Student: The target is a contact-dependent growth inhibition system immunity protein from Nocardioides: MSAFELLGGAYFYQTWSYDYPTPEAVVTHFLDDEPESVVELLTEVDRFIASDLSESQLDDVLDKAGFCYSPRLDGRTNRGWLEVVAAMSARHVLRLPPEHD

The starting nanobody, numbered sequentially along the chain, is: QVQLQESGGGLVQAGGSLRLSCAASGRTFRIYLMGWFRKAPGKEREFVAAIDVIVNEIYYADSVKGRFAFSRDNAKNTVYLQMNSLKPEDTAVYYCVALVIPIDNPDAPYAFVYWGQGTQVTVSS

A model of the two together, with the target as the first chain:
């Protein structure tokens, strides 16, 4: 199971939105829980961001990885949300302070 | 391999200024973060300043806010740290750091953290 599949399948479960106020809160929990997977997650997400996949194909990538979260149904692009995940992962690798004080 | 070349360290009196530079070179790569950490004797390595290239945001440690100014060259591979109002407490070895993905071989991309050799900054009272 890749880091991306672990994030999707185990953390973005069907009822995640009852337990977390935002998808970013789920990602934060994953990064804290699975520090050994953070570099792999960043690498996988960068591959999807840099790809020529359409937004519709990225829907399929998320679904196949087990995500019960669709950025496009949340008013975001898949690529835009994946960029947020990459940024959060990168900052976690170096233990940087949060984006906001 | 990616190489980080630091310059600009030295000895300065309290209240003085120094400007550090760090240039990244080597194989073709995409940068996610680039910035500075420092290590003083008897202390753990601590974050100073960095840019998150994905969201284009600059972050500072609380201890340097308002005194240090981080900037990045338009070429995207060079960062600077303008250090003003230096205090003896700023004395440390300053390390450039970069989190990058090499992109010249798409078969096996993996993110790596690269550190420079460090440059000594000494602030006398």
């Amino acid at each position: 199971m890749s880091a991306f599949e672990l994030l999707g399948g185990a953390y973005f479960y069907q009822t995640w939105s009852y337990d977390y106020p935002t998808p970013e809160a789920v990602v934060t929990h994953f990064l804290d829980d699975e520090p050994e997977s953070v570099v792999e997650l960043l690498t996988e997400v960068d591959r999807f961001i840099a790809s020529d996949l359409s937004e519709s194909q990225l829907d399929d990538v998320l679904d196949k990885a087990g995500f019960c979260y669709s950025p496009r149904l949340d008013g975001r692009t898949n690529r835009g949300w994946l960029e947020v995940v990459a940024a959060m992962s990168a900052r976690h690798v170096l233990r940087l302070p949060p984006e906001h004080d | 391999q990616v190489q980080l070349q630091e310059s600009g360290g030295g000895l300065v009196q309290a209240g003085g200024s120094l400007r550090l530079s760090c240039a990244a070179s080597g194989r073709t790569f995409r940068i996610y973060l680039m910035g500075w950490f420092r290590k003083a004797p008897g202390k753990e390595r601590e974050f100073v300043a960095a840019i998150d290239v994905i969201v284009n945001e600059i972050y500072y440690a609380d201890s340097v806010k308002g005194r240090f100014a981080f900037s990045r060259d338009n070429a995207k591979n060079t960062v600077y740290l303008q250090m003003n109002s230096l205090k003896p407490e700023d004395t440390a070895v300053y390390y450039c750091v970069a989190l990058v993905i090499p992109i010249d071989n798409p078969d096996a991309p993996y993110a790596f953290v690269y550190w420079g050799q460090g440059t000594q900054v000494t602030v006398s009272s």

Tutor: All structures and binding effects here are predictions from computer models, not measurements.

Student: What does V97→N do in the binder's CDR3?

Tutor: Predicted affinity falls. V97 rests against the target's L94, and with asparagine the binder has no reliable placement. A polar amide is probably a poor partner for that leucine.

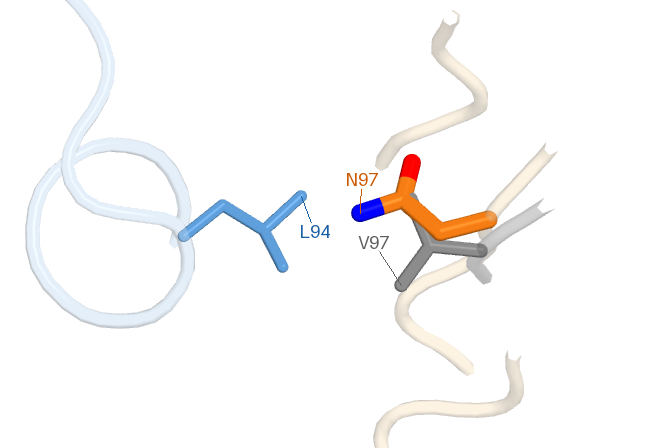
V97→N beside the target's L94, with the old side chain gray, the new one orange and target residues blue, as in the other close-ups. In every panel, a dashed line is a polar contact in that particular model; some don't hold up in repeat predictions, and the text doesn't count them.

Student: And Y32→N in CDR1 with Y59→W in CDR2?

Tutor: The pair is predicted to destabilize the complex. Y32 lies against the target's L42, D46, A86 and A90 and hydrogen-bonds to D46, while Y59 meets its R91 and E99. The new pose is uncertain. Asparagine may be too short and tryptophan too broad, but their effects can't be separated.

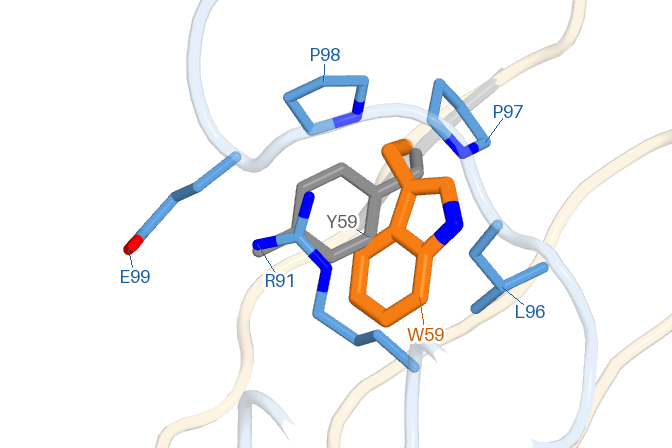
Y59→W laid onto the earlier pose, with target R91, L96, P97, P98 and E99.

Student: How about L33→W in CDR1 and A111→H in CDR3?

Tutor: Computed binding goes down sharply. L33 sits among the target's A90, R91, L94 and L96, and the backbone of A111 hydrogen-bonds to target T43. No dependable pose emerges, perhaps because one or both rings crowd the interface.

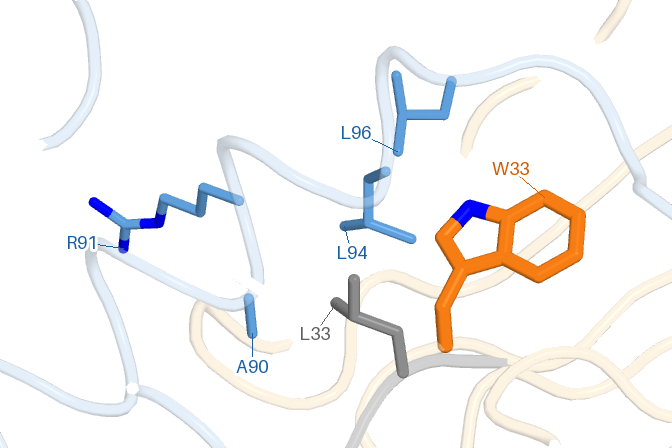
L33→W with target A90, R91, L94 and L96.

Student: What about V97→K and L99→I, both in CDR3?

Tutor: The modelled interface deteriorates badly, leaving the pose unresolved. In the parent sequence, V97 touches the target's L94, and L99 its L42, A90 and V93. Lysine brings charge to this greasy patch and isoleucine branches closer to the backbone, so either could be responsible.

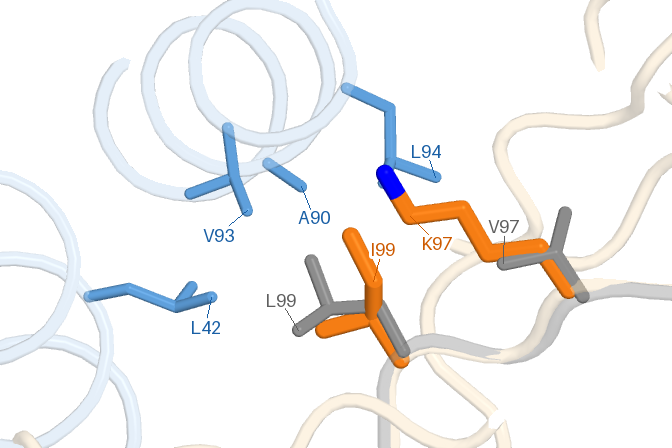
V97→K and L99→I laid onto the earlier pose, with target L42, A90, V93 and L94.

Student: Suppose CDR3 takes I101→Y and P109→Y.

Tutor: Predicted affinity stays about level. The pose shifts, and residue 101 moves from the target's D46 to T43. P109 only grazed T43, whereas Y109 reaches target E40, E44 and R47, hydrogen-bonding to the arginine. Binder V55 gains a contact, but L33, Y110 and A111 lose some, so the trade appears to cancel out. The parent sequence stays.

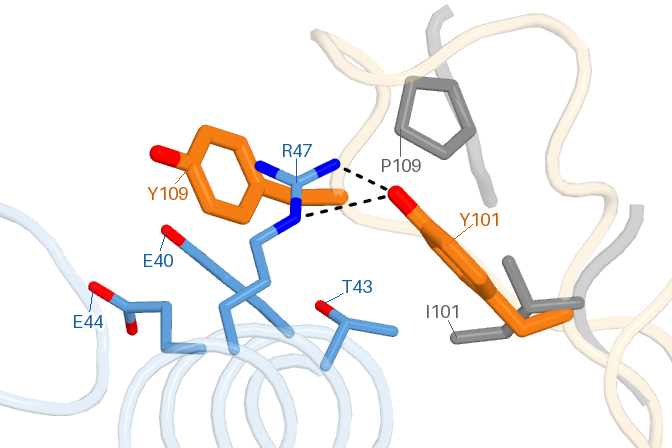
I101→Y and P109→Y, with the old binder laid onto the new pose, beside target E40, T43, E44 and R47.

Student: What happens with I54→L in CDR2?

Tutor: It is predicted to be harmless, though it isn't adopted. Isoleucine touches the target's E83, A86 and A87, and leucine keeps only E83. That suggests these alanine contacts add little from this position.

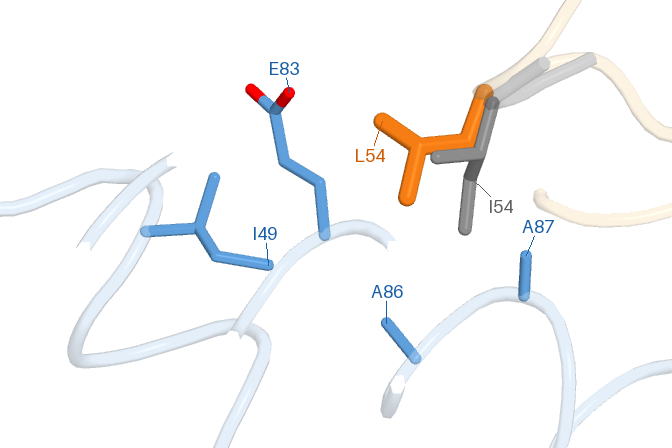
I54→L with target I49, E83, A86 and A87.

Student: And L99→Q with Y110→Q in CDR3?

Tutor: Predicted affinity falls steeply, and the binder can't be placed with confidence. L99 covers the target's L42, A90 and V93, and Y110 leans on its V39. Glutamine probably suits those nonpolar surfaces poorly, though neither change is isolated.

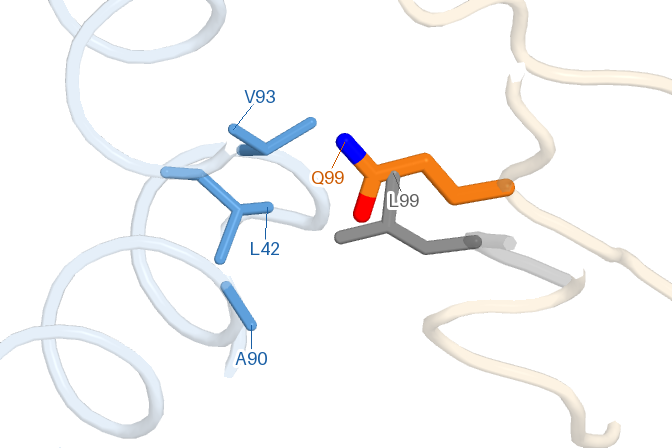
L99→Q with target L42, A90 and V93.

Student: What does V55→I do in CDR2?

Tutor: Computed binding goes up, and this design becomes the parent sequence. Both side chains rest on the target's A87, so no new partner explains the gain. Isoleucine's extra carbon may cover that helix surface more fully.

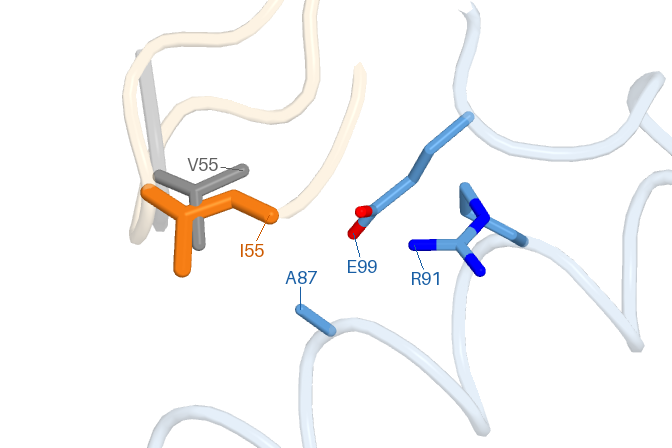
V55→I with target A87, R91 and E99.

Student: How does L33→A fare?

Tutor: It is predicted to be harmful. Leucine fills the space among the target's A90, R91, L94 and L96, while alanine just brushes L94, probably leaving a gap. Elsewhere, binder P109 gains a backbone hydrogen bond to target T43, and binder Y110 loses target V39.

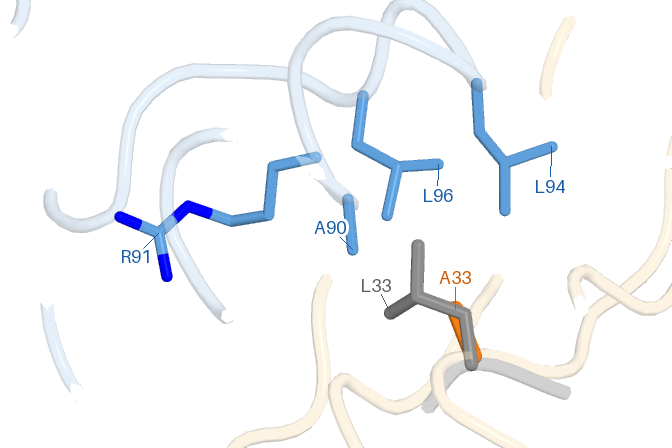
L33→A with target A90, R91, L94 and L96.

Student: And E57→L in CDR2?

Tutor: The modelled interface deteriorates. E57 has no steady partner in the parent sequence, whereas leucine touches the target's E99. Binder P109 settles against target T43, and Y110 again leaves V39. The contacts give no clear cause, although a hydrocarbon is an unpromising match for a carboxylate.

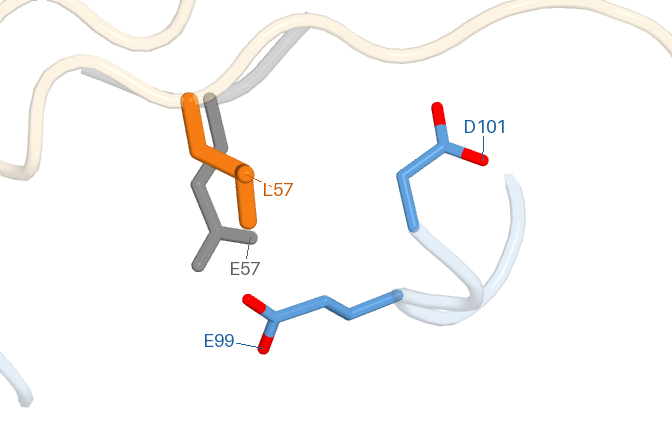
E57→L with target E99 and D101.

Student: What about L33→F with A108→G in CDR3?

Tutor: Together they are predicted to destabilize the complex severely, and no trustworthy pose results. A108 only skims the target's R47, but glycine could loosen the loop. Phenylalanine may also be too bulky for leucine's place beside target A90 and L94.

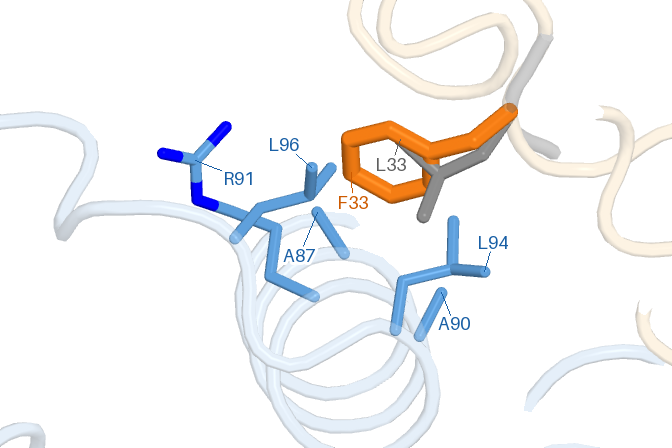
L33→F with target A87, A90, R91, L94 and L96.

Student: Suppose we combine N56→D in CDR2 with A111→V.

Tutor: Predicted affinity rises, and both changes enter the parent sequence. Residue 56 has no steady target contact either way. A111 touched the target's L42 and hydrogen-bonded to T43; valine gives up that bond but covers both V39 and L42, a good nonpolar match.

Binder D52 also gains a salt bridge to target R91, and binder I55 reaches target E83 and V84, while binder L99 and Y110 let go of L42 and V39 respectively. Neither change can take sole credit.

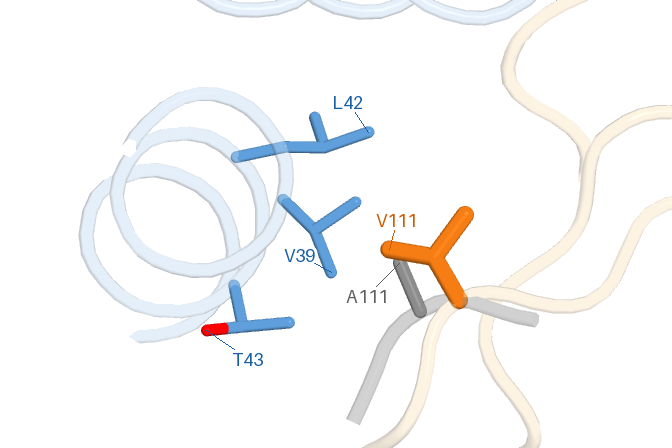
A111→V with target V39, L42 and T43.

Student: What does A108→E do?

Tutor: Computed binding hardly moves, so the parent sequence stands. Neither side chain holds a steady contact. The target's R47 is nearby, but proximity alone doesn't make a salt bridge.

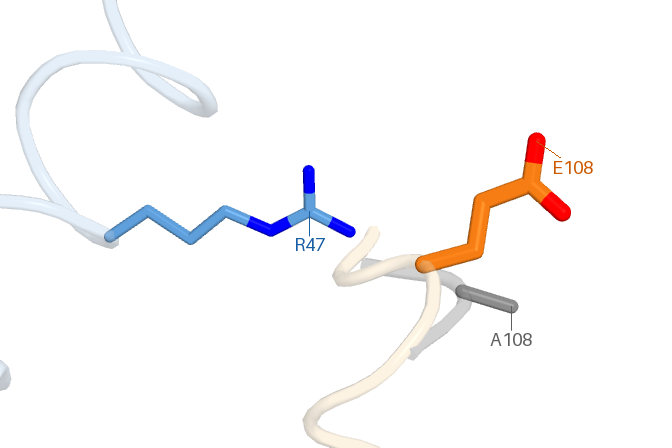
A108→E with target R47.

Student: And F29→Y in CDR1?

Tutor: The modelled interface is about as good as before, and the change is left out. Neither ring engages the target, so the added hydroxyl has no partner there. Binder P109 picks up target T43, to no evident benefit.

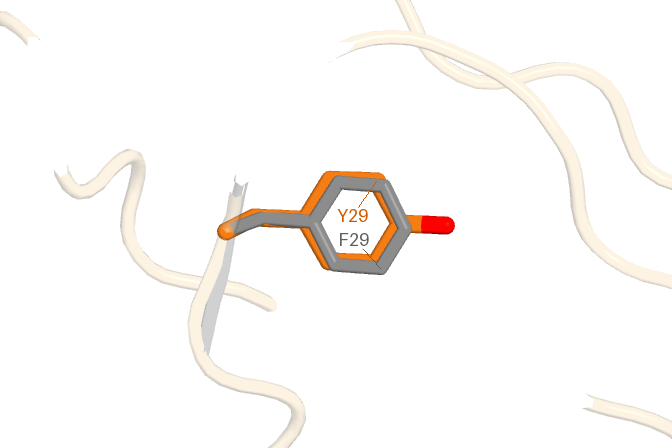
F29→Y, with no target residue close enough to be drawn.

Student: How about D52→W in CDR2?

Tutor: Predicted affinity drops a long way. Tryptophan still touches the target's A87 and R91, but cannot keep aspartate's salt bridge to R91. Binder Y32, L33 and I55 also lose contact with target A86, R91 and V84 respectively, suggesting that the bulk disturbs its neighbors.

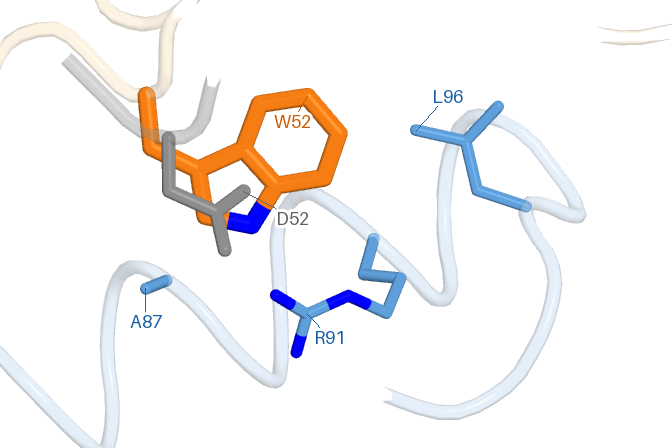
D52→W with target A87, R91 and L96.

Student: And D52→G?

Tutor: Computed binding goes down, though less than with tryptophan. Glycine loses both the salt bridge and the packing against target A87 and R91. Since a large and a tiny replacement both fall short, the negative charge probably matters.

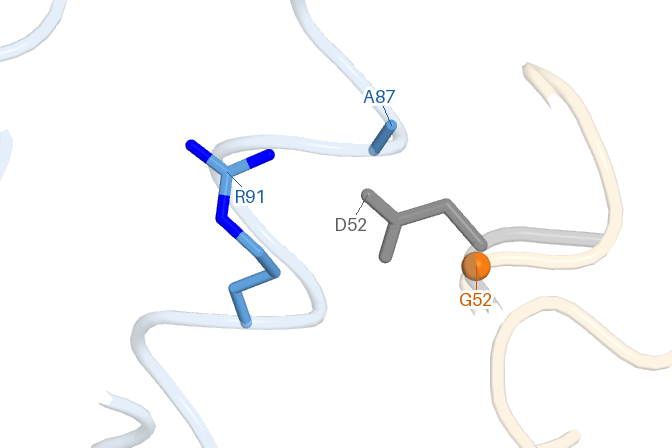
D52→G with target A87 and R91.

Student: What does L99→M do?

Tutor: It is predicted to be very harmful. L99 now nestles against the target's A90, V93 and L94, and methionine yields no convincing pose. Both are hydrophobic, so leucine's shape seems important, which also fits the designs containing isoleucine or glutamine here.

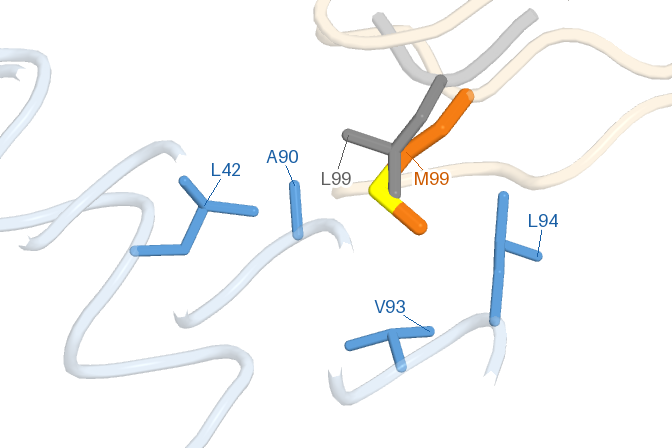
L99→M with target L42, A90, V93 and L94.

Student: What if we reverse earlier changes with I55→V and V111→A?

Tutor: The modelled interface deteriorates sharply. Residue 55 goes from covering the target's E83, V84 and A87 to grazing A87, and residue 111 from covering V39 and L42 to skimming V39 and T43. Binder L33 gains target A90, but D52 packs less against target R91 and L99 loses target L94. D56 remains, so it apparently can't sustain the gains without the larger side chains.

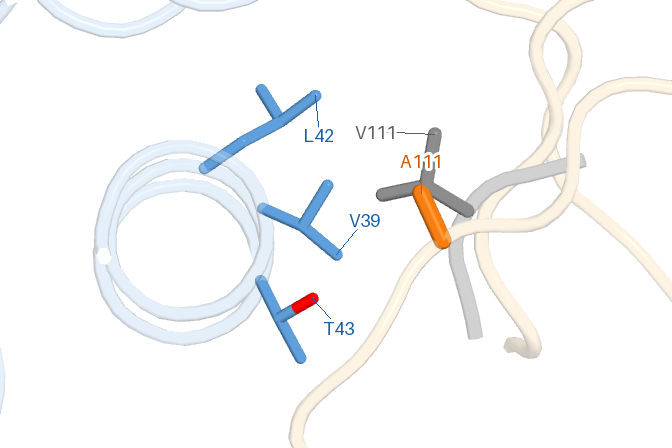
V111→A with target V39, L42 and T43.

Student: And L33→I?

Tutor: This is predicted to stabilize the complex, and it is carried forward. Isoleucine keeps leucine's contacts with the target's R91, L94 and L96 and adds A90, which L33 misses in the parent sequence. Binder V97 loses target L94. A medium, branched side chain seems to fit here, consistent with the poorer designs containing alanine or aromatic rings.

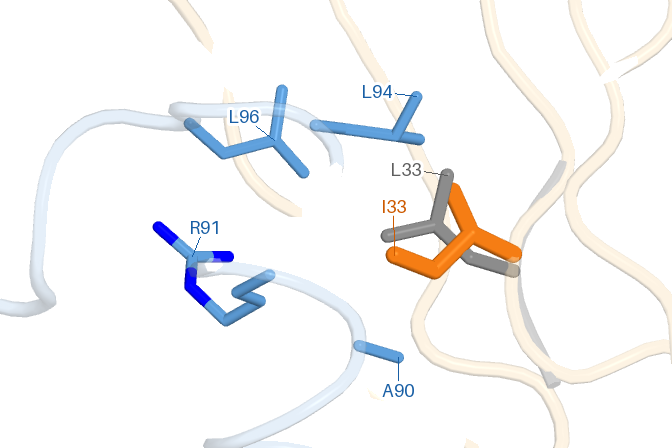
L33→I with target A90, R91, L94 and L96.

Student: Which design is best overall?

Tutor: The one carrying L33→I, V55→I, N56→D and A111→V. Its predicted binding is far better than the start's, and its interface is modelled with confidence.

Its sequence is: QVQLQESGGGLVQAGGSLRLSCAASGRTFRIYIMGWFRKAPGKEREFVAAIDVIIDEIYYADSVKGRFAFSRDNAKNTVYLQMNSLKPEDTAVYYCVALVIPIDNPDAPYVFVYWGQGTQVTVSS

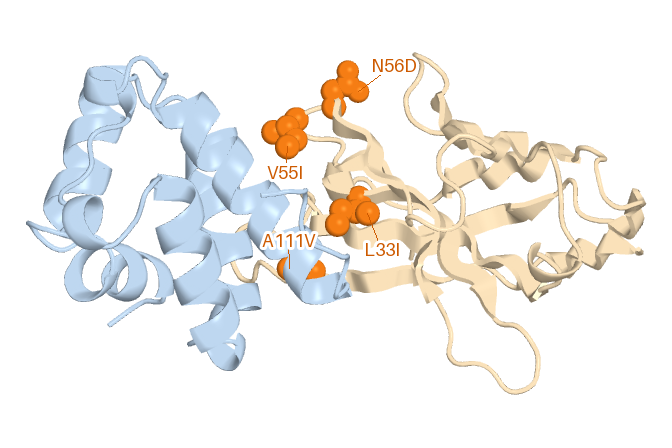
The final complex, with the target pale blue, the binder pale orange and side chains that differ from the start as orange spheres.

Student: So what does this target want from a binder?

Tutor: The predictions favor closely fitting aliphatic side chains on its helices: binder I33 and L99 around target A90 and L94, I55 over V84 and A87, and V111 on V39 and L42. They also favor an acidic residue at binder 52, facing target R91.

Binder R30 and Y32 supply a salt bridge and a hydrogen bond to target D46, and framework F37 and F47 cover target L96, though none of these is tested alone. Binder positions 29, 54 and 108 tolerate the single changes tried.

The models argue against polar residues at binder 97, any of the tested replacements for L99 or D52, leucine at 57, and shrinking 55 and 111 together. At 33, they disfavor alanine and probably aromatic rings.